# Side-chain chemistry of a minibinder against kinesin light chain

This site on kinesin light chain from Rotaria magnacalcarata poses a mixed chemical problem. Its helices carry nonpolar side chains among charged and amide groups, so a binder must cover greasy surface without leaving buried polar groups unpaired.

Target sequence: MGQYSKALFSYEKALKIMQIAHPPNHPDFTNLYENIACMYIHRGEYQEALALFERSLEIRKIALPQNHLDLATSYNNTGFLYDNIGDYLKALSVYEQSLGIRKIALPLNHLQLAHSYNNTGDVYSSMGEYAKALSSYE

Starting binder: SSPAFERSLARLEALLARLEALSRRYDATPPSDRAGKERLRERRLAEFRRYEGADERQQMEEVQAEARRERRRRRRR

The 77-residue binder lays helix 1 along target Q3 to M18, while helix 2 runs from around target A21 to S126. All structures and binding effects described here are computed predictions, not measurements. Each trial mutates the baseline, the best design so far, and only gains are carried forward. Residues belong to the binder unless marked as the target's.

## Trial 1

M60→I with R71→M, both in helix 2, leaves predicted binding about the same. M60 originally rests on target C38, I41 and F53, and R71 forms a salt bridge with target D83. Neither replacement is placed reliably, so contacts cannot explain the result.

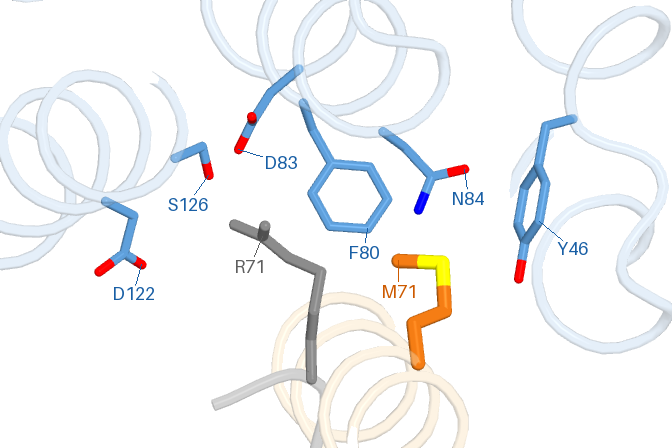
R71→M near target D83, D122 and S126, with the old side chain gray, the new one orange and target residues blue. Each close-up shows one of several predicted models, with close polar atoms joined by dashes; only those that persist from model to model count as bonds in the text.

## Trial 2

S1→P with G53→A gives a predicted gain and becomes the baseline. At the N-terminus, proline trades a hydrogen bond to target Q3 for packing against it. Position 53 has no stable target contact either way, but alanine may steady helix 2. Either mutation could be responsible.

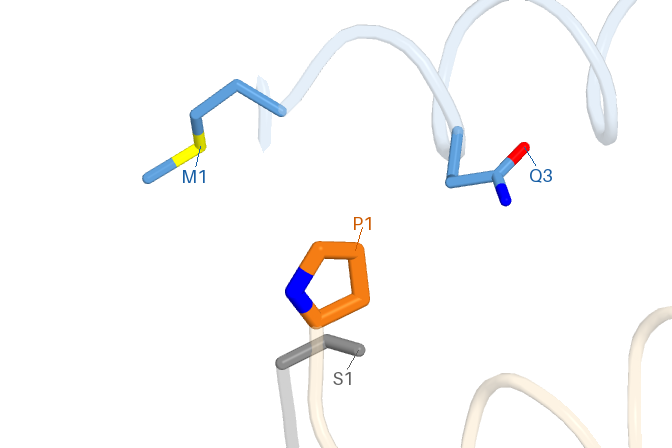
S1→P beside target M1 and Q3.

## Trial 3

With E13→N and R71→Y, the design is less likely to bind, by the model. E13 in helix 1 pairs with target K6, and R71 with target D83 and D122. Neutral replacements cannot keep these salt bridges, a plausible cost, though their placement is uncertain.

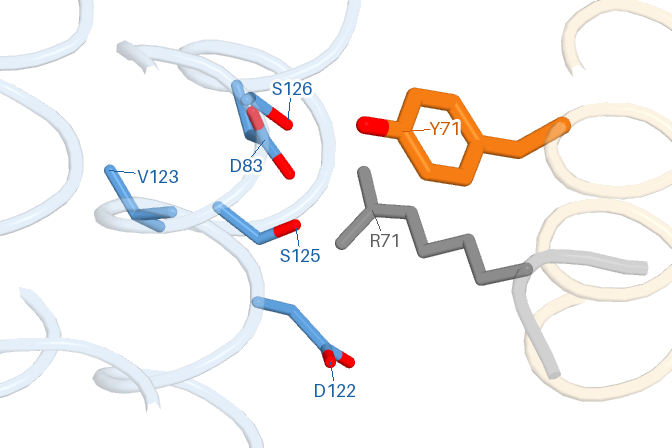
R71→Y, overlaid on the earlier design's pose, near target D83 and D122.

## Trial 4

F5→Q with Q64→L causes a large predicted loss. F5 covers target Q3, Y4 and M39, while Q64 hydrogen-bonds to target N76 and N77. The new geometry is unreliable, but losing either the aromatic cover or the amide partner could be costly.

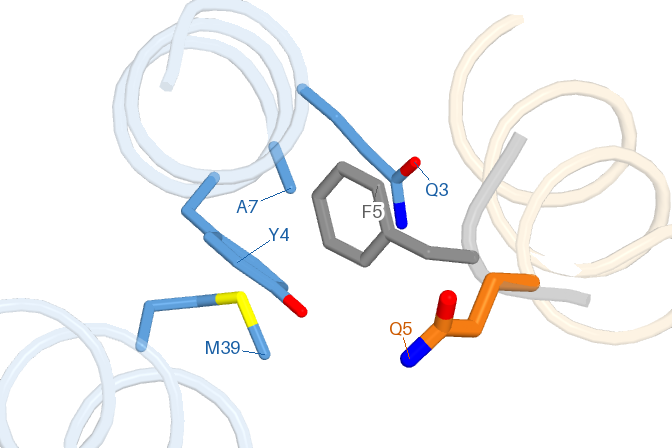
F5→Q among target Q3, Y4, A7 and M39.

## Trial 5

R75→K, near the end of helix 2, makes little predicted difference. Lysine keeps a hydrogen bond to target Y137 but gives up packing there and the salt bridge to target D122, suggesting that both are dispensable.

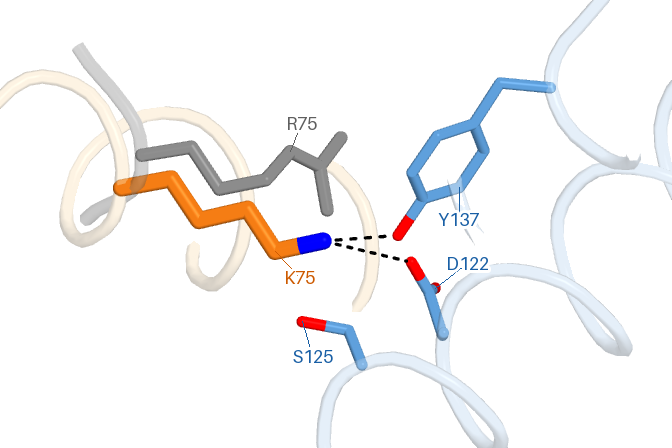
R75→K near target D122 and Y137.

## Trial 6

The modelled interface holds level after F48→W and E52→R in helix 2. Tryptophan, like phenylalanine, lies against target M18 and L32. R52 turns glancing contacts into a salt bridge with target D28 and a hydrogen bond to target N31, yet the pair brings no evident advantage.

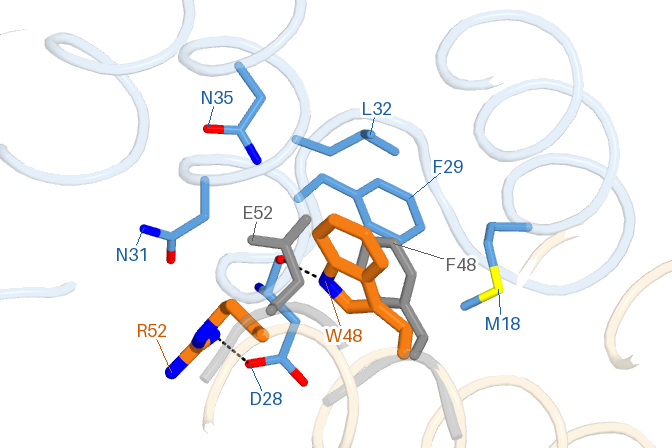
F48→W and E52→R with target M18, D28, N31 and L32.

## Trial 7

Q64→R improves the modelled interface and is kept. Arginine retains the hydrogen bond to target N77 but drops the contacts with target N76 and F80. Nearby, Q59 gains packing on target N35 and M39, and V63 on target C38, while R71 and R75 each lose a salt bridge. The benefit may come from reseating helix 2.

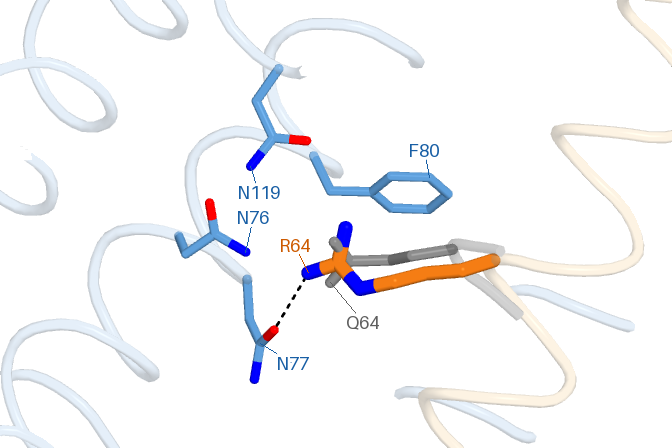
Q64→R near target N76, N77 and F80.

## Trial 8

L9→S with V63→I brings a predicted loss. In helix 1, the small, polar serine loses leucine's contact with target A7. In helix 2, isoleucine still meets target I41, H42 and F80, but no longer target C38. Poorer nonpolar packing at either site could explain the decline.

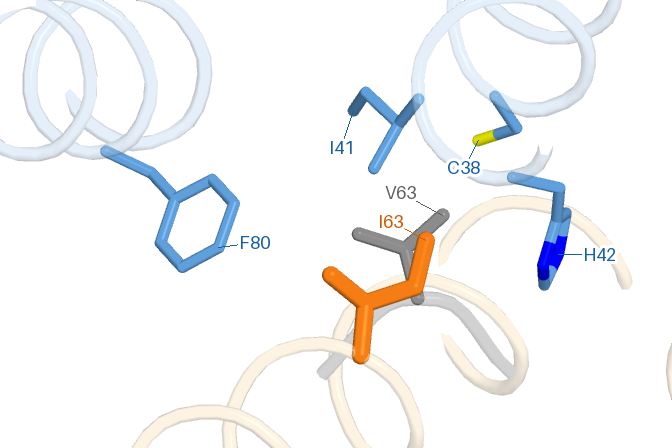
V63→I among target C38, I41, H42 and F80.

## Trial 9

R49→L and V63→T make the design far less likely to bind, by the model. Leucine touches target D28 but cannot replace arginine's salt bridge. Threonine hydrogen-bonds to target H42 but leaves target C38, bringing a hydroxyl into largely nonpolar surroundings. Both mismatches may contribute.

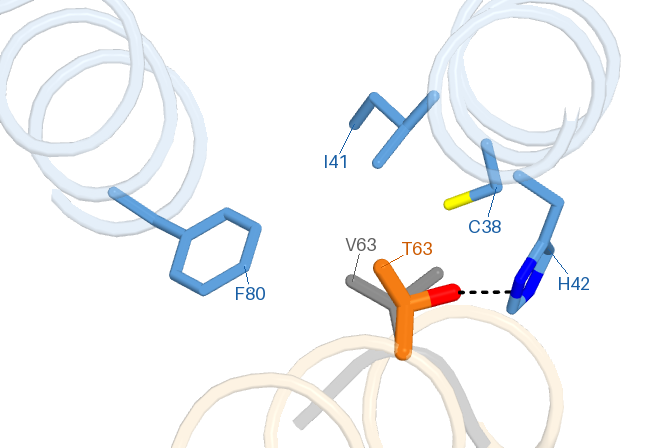
V63→T among target C38, I41, H42 and F80.

## Trial 10

After E62→S and R64→H, the modelled interface deteriorates. Serine loses a marginal contact with target H42. Histidine keeps the hydrogen bond to target N77 and adds packing on target F80, while distant R41 loses its bond to the target A21 backbone. The local contacts offer no clear explanation.

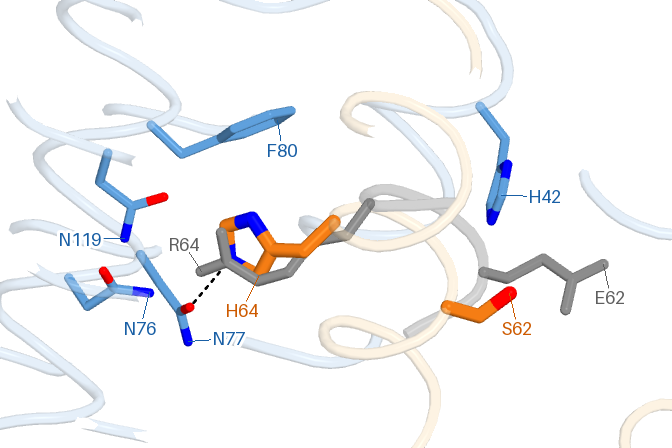
R64→H and E62→S near target H42, N77 and F80.

## Trial 11

E56→N with Q59→N is more likely to bind, by the model, and both are carried forward. Midway along helix 2, N59 keeps the hydrogen bond to target Y11 and adds one to target N35, which N56 only brushes. The shorter amide at 59 may fit better, although removing the charge at 56 could also help.

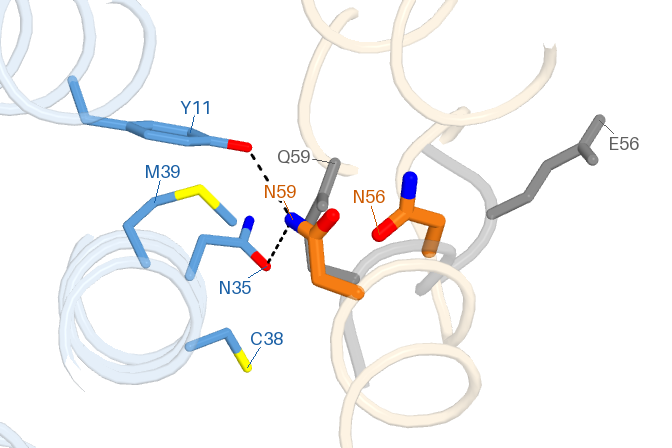
Q59→N and E56→N near target Y11, N35, C38 and M39.

## Trial 12

R49→Y with V63→L produces a predicted loss. Tyrosine replaces the salt bridge to target D28 with a hydrogen bond and packing, whereas leucine keeps all of valine's partners. The lost charge pairing is the likelier cause, but this trial cannot separate the mutations.

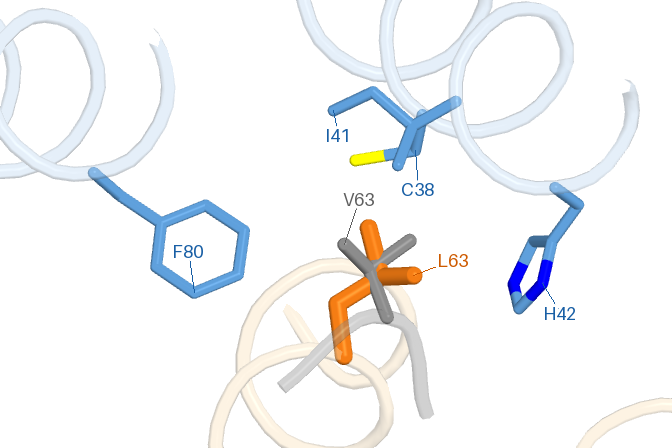
V63→L among target C38, I41, H42 and F80.

## Trial 13

With R49→Y alone, the modelled interface deteriorates. Tyrosine again hydrogen-bonds to target D28 and lies against it. A neutral hydroxyl appears to be a poor substitute for a positive charge beside this carboxylate.

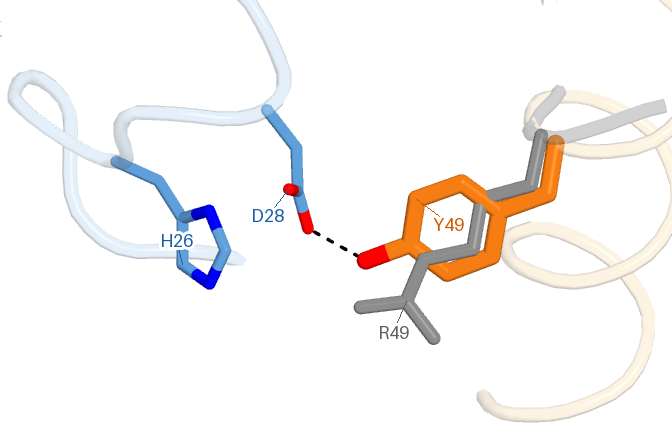
R49→Y beside target H26 and D28.

## Trial 14

L16→I and R71→E leave the design less likely to bind, by the model. Isoleucine keeps leucine's partners, but neighbouring L12 and L19 lose contact with target A7 and A14, respectively. Glutamate breaks the salt bridge to target D83. Disturbed helix 1 packing and charge repulsion are both plausible causes.

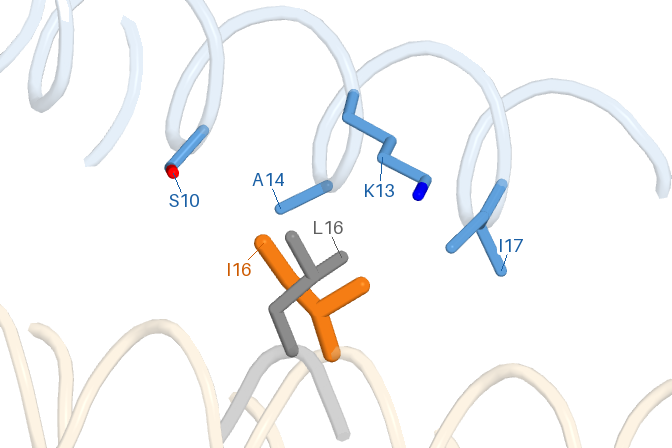
L16→I against target S10, K13 and A14.

## Trial 15

L16→F with L19→Y gives a large predicted loss. Phenylalanine extends to target I17, while tyrosine keeps only that residue and loses target A14 and M18. L12 also leaves target A7. The rings may be too bulky for helix 1 to lie close to these alanines.

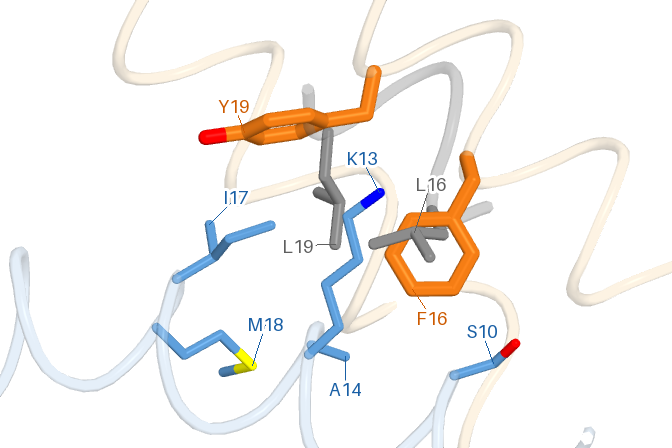
L16→F and L19→Y near target A14, I17 and M18.

## Trial 16

The modelled interface deteriorates with V63→A and E70→R. Alanine reaches target C38 and I41 but no longer target H42 or F80. Position 70, previously unengaged, now hydrogen-bonds to the target H42 backbone, which may not compensate for an underfilled patch.

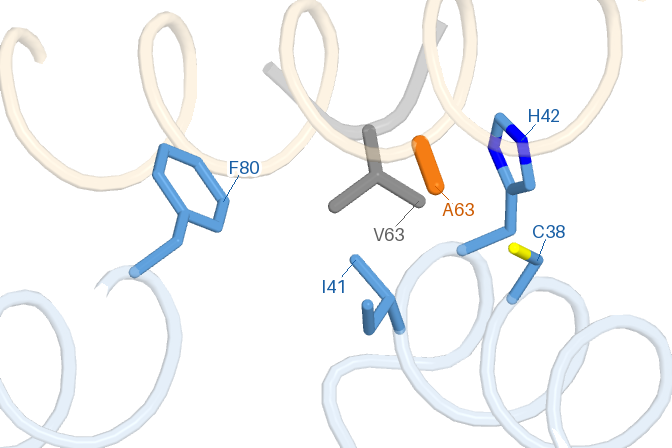
V63→A among target C38, I41, H42 and F80.

## Trial 17

V63→L alone leaves predicted binding essentially unchanged and is not kept. Leucine covers target C38, I41, H42 and F80 as valine does. This tolerance supports R49→Y as the source of the loss in trial 12.

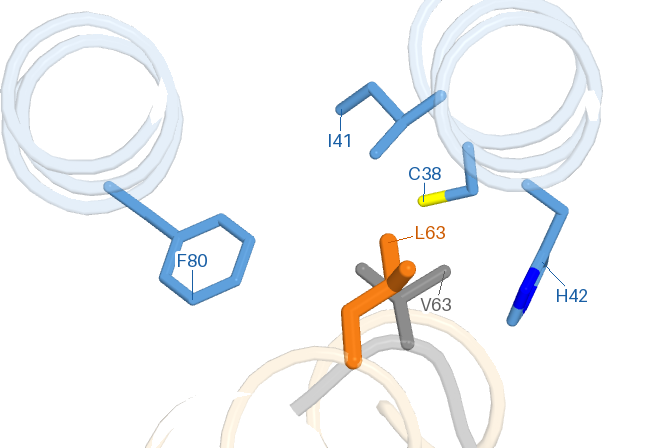
V63→L with target C38, I41, H42 and F80.

## Trial 18

E6→N with Y51→Q yields a predicted gain and a new baseline. In helix 1, N6 turns a faint contact with target Q3 into a hydrogen bond. In helix 2, Q51 gives up tyrosine's slight touch on target Y11, while R44 and L45 gain packing on target M18. Either the new bond or the repacking could account for the gain.

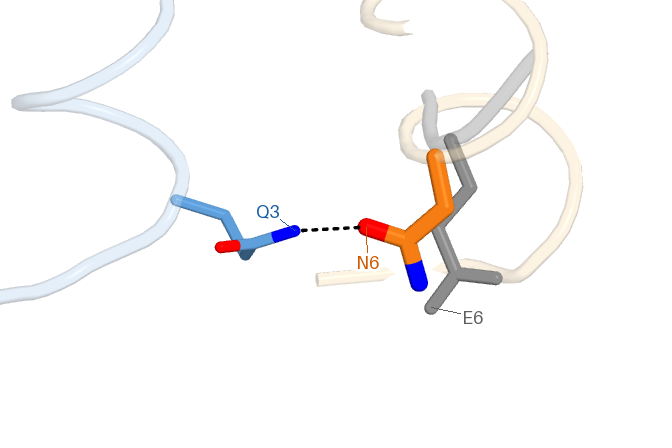
E6→N beside target Q3.

## Trial 19

On this baseline, R49→Y makes the design far less likely to bind, by the model. Tyrosine packs against target M18, H22, D28 and F29 and hydrogen-bonds to that histidine. However, the salt bridge disappears and R41 loses its hold on target A21 and H22, costs that apparently outweigh the broader contact.

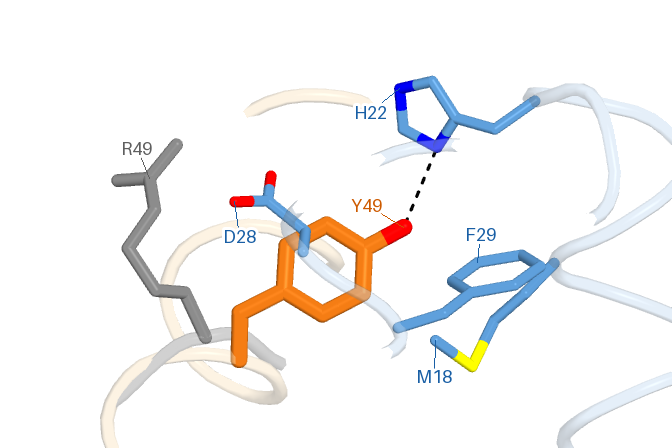
R49→Y among target M18, H22, D28 and F29.

## Final design

The best design combines S1→P, E6→N, Y51→Q, G53→A, E56→N, Q59→N and Q64→R. It shows a large predicted gain over the start, and its interface is modelled with confidence.

Final sequence: PSPAFNRSLARLEALLARLEALSRRYDATPPSDRAGKERLRERRLAEFRRQEAADNRQNMEEVRAEARRERRRRRRR

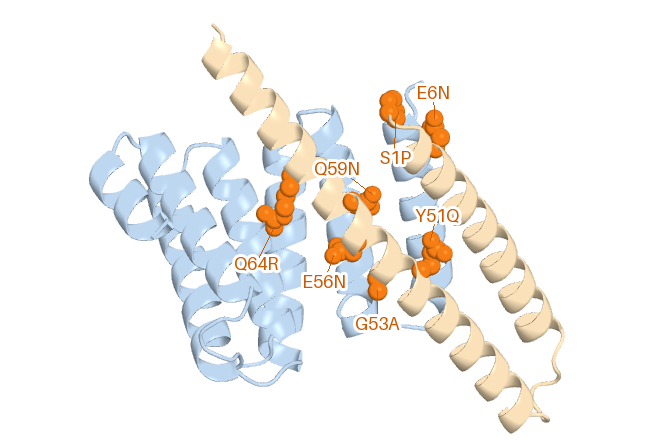
The final complex, with the target pale blue, the binder pale orange and side chains that differ from the start as orange spheres.

## What this target wants from a binder

The predictions favor a close-fitting nonpolar face on helix 1: aromatic F5 over target Y4 and M39, and leucines at 9, 12, 16 and 19 along target A7 to M18. On helix 2, L45 and F48 cover target M18, and valine or leucine at 63 fills the patch at target C38, I41, H42 and F80.

Among polar positions, single mutations support arginine at 49, paired with target D28, and at 64, bonded to target N77. Paired mutations more tentatively favor asparagines at 6, 56 and 59, facing target Q3, N35 and Y11.

The predictions disfavor losing the charge at 49 and, on the evidence of paired mutations, polar residues at 5 or 9, rings at 16 and 19, small or polar residues at 63, and an acid at 71. Extra contacts alone do not ensure a predicted gain.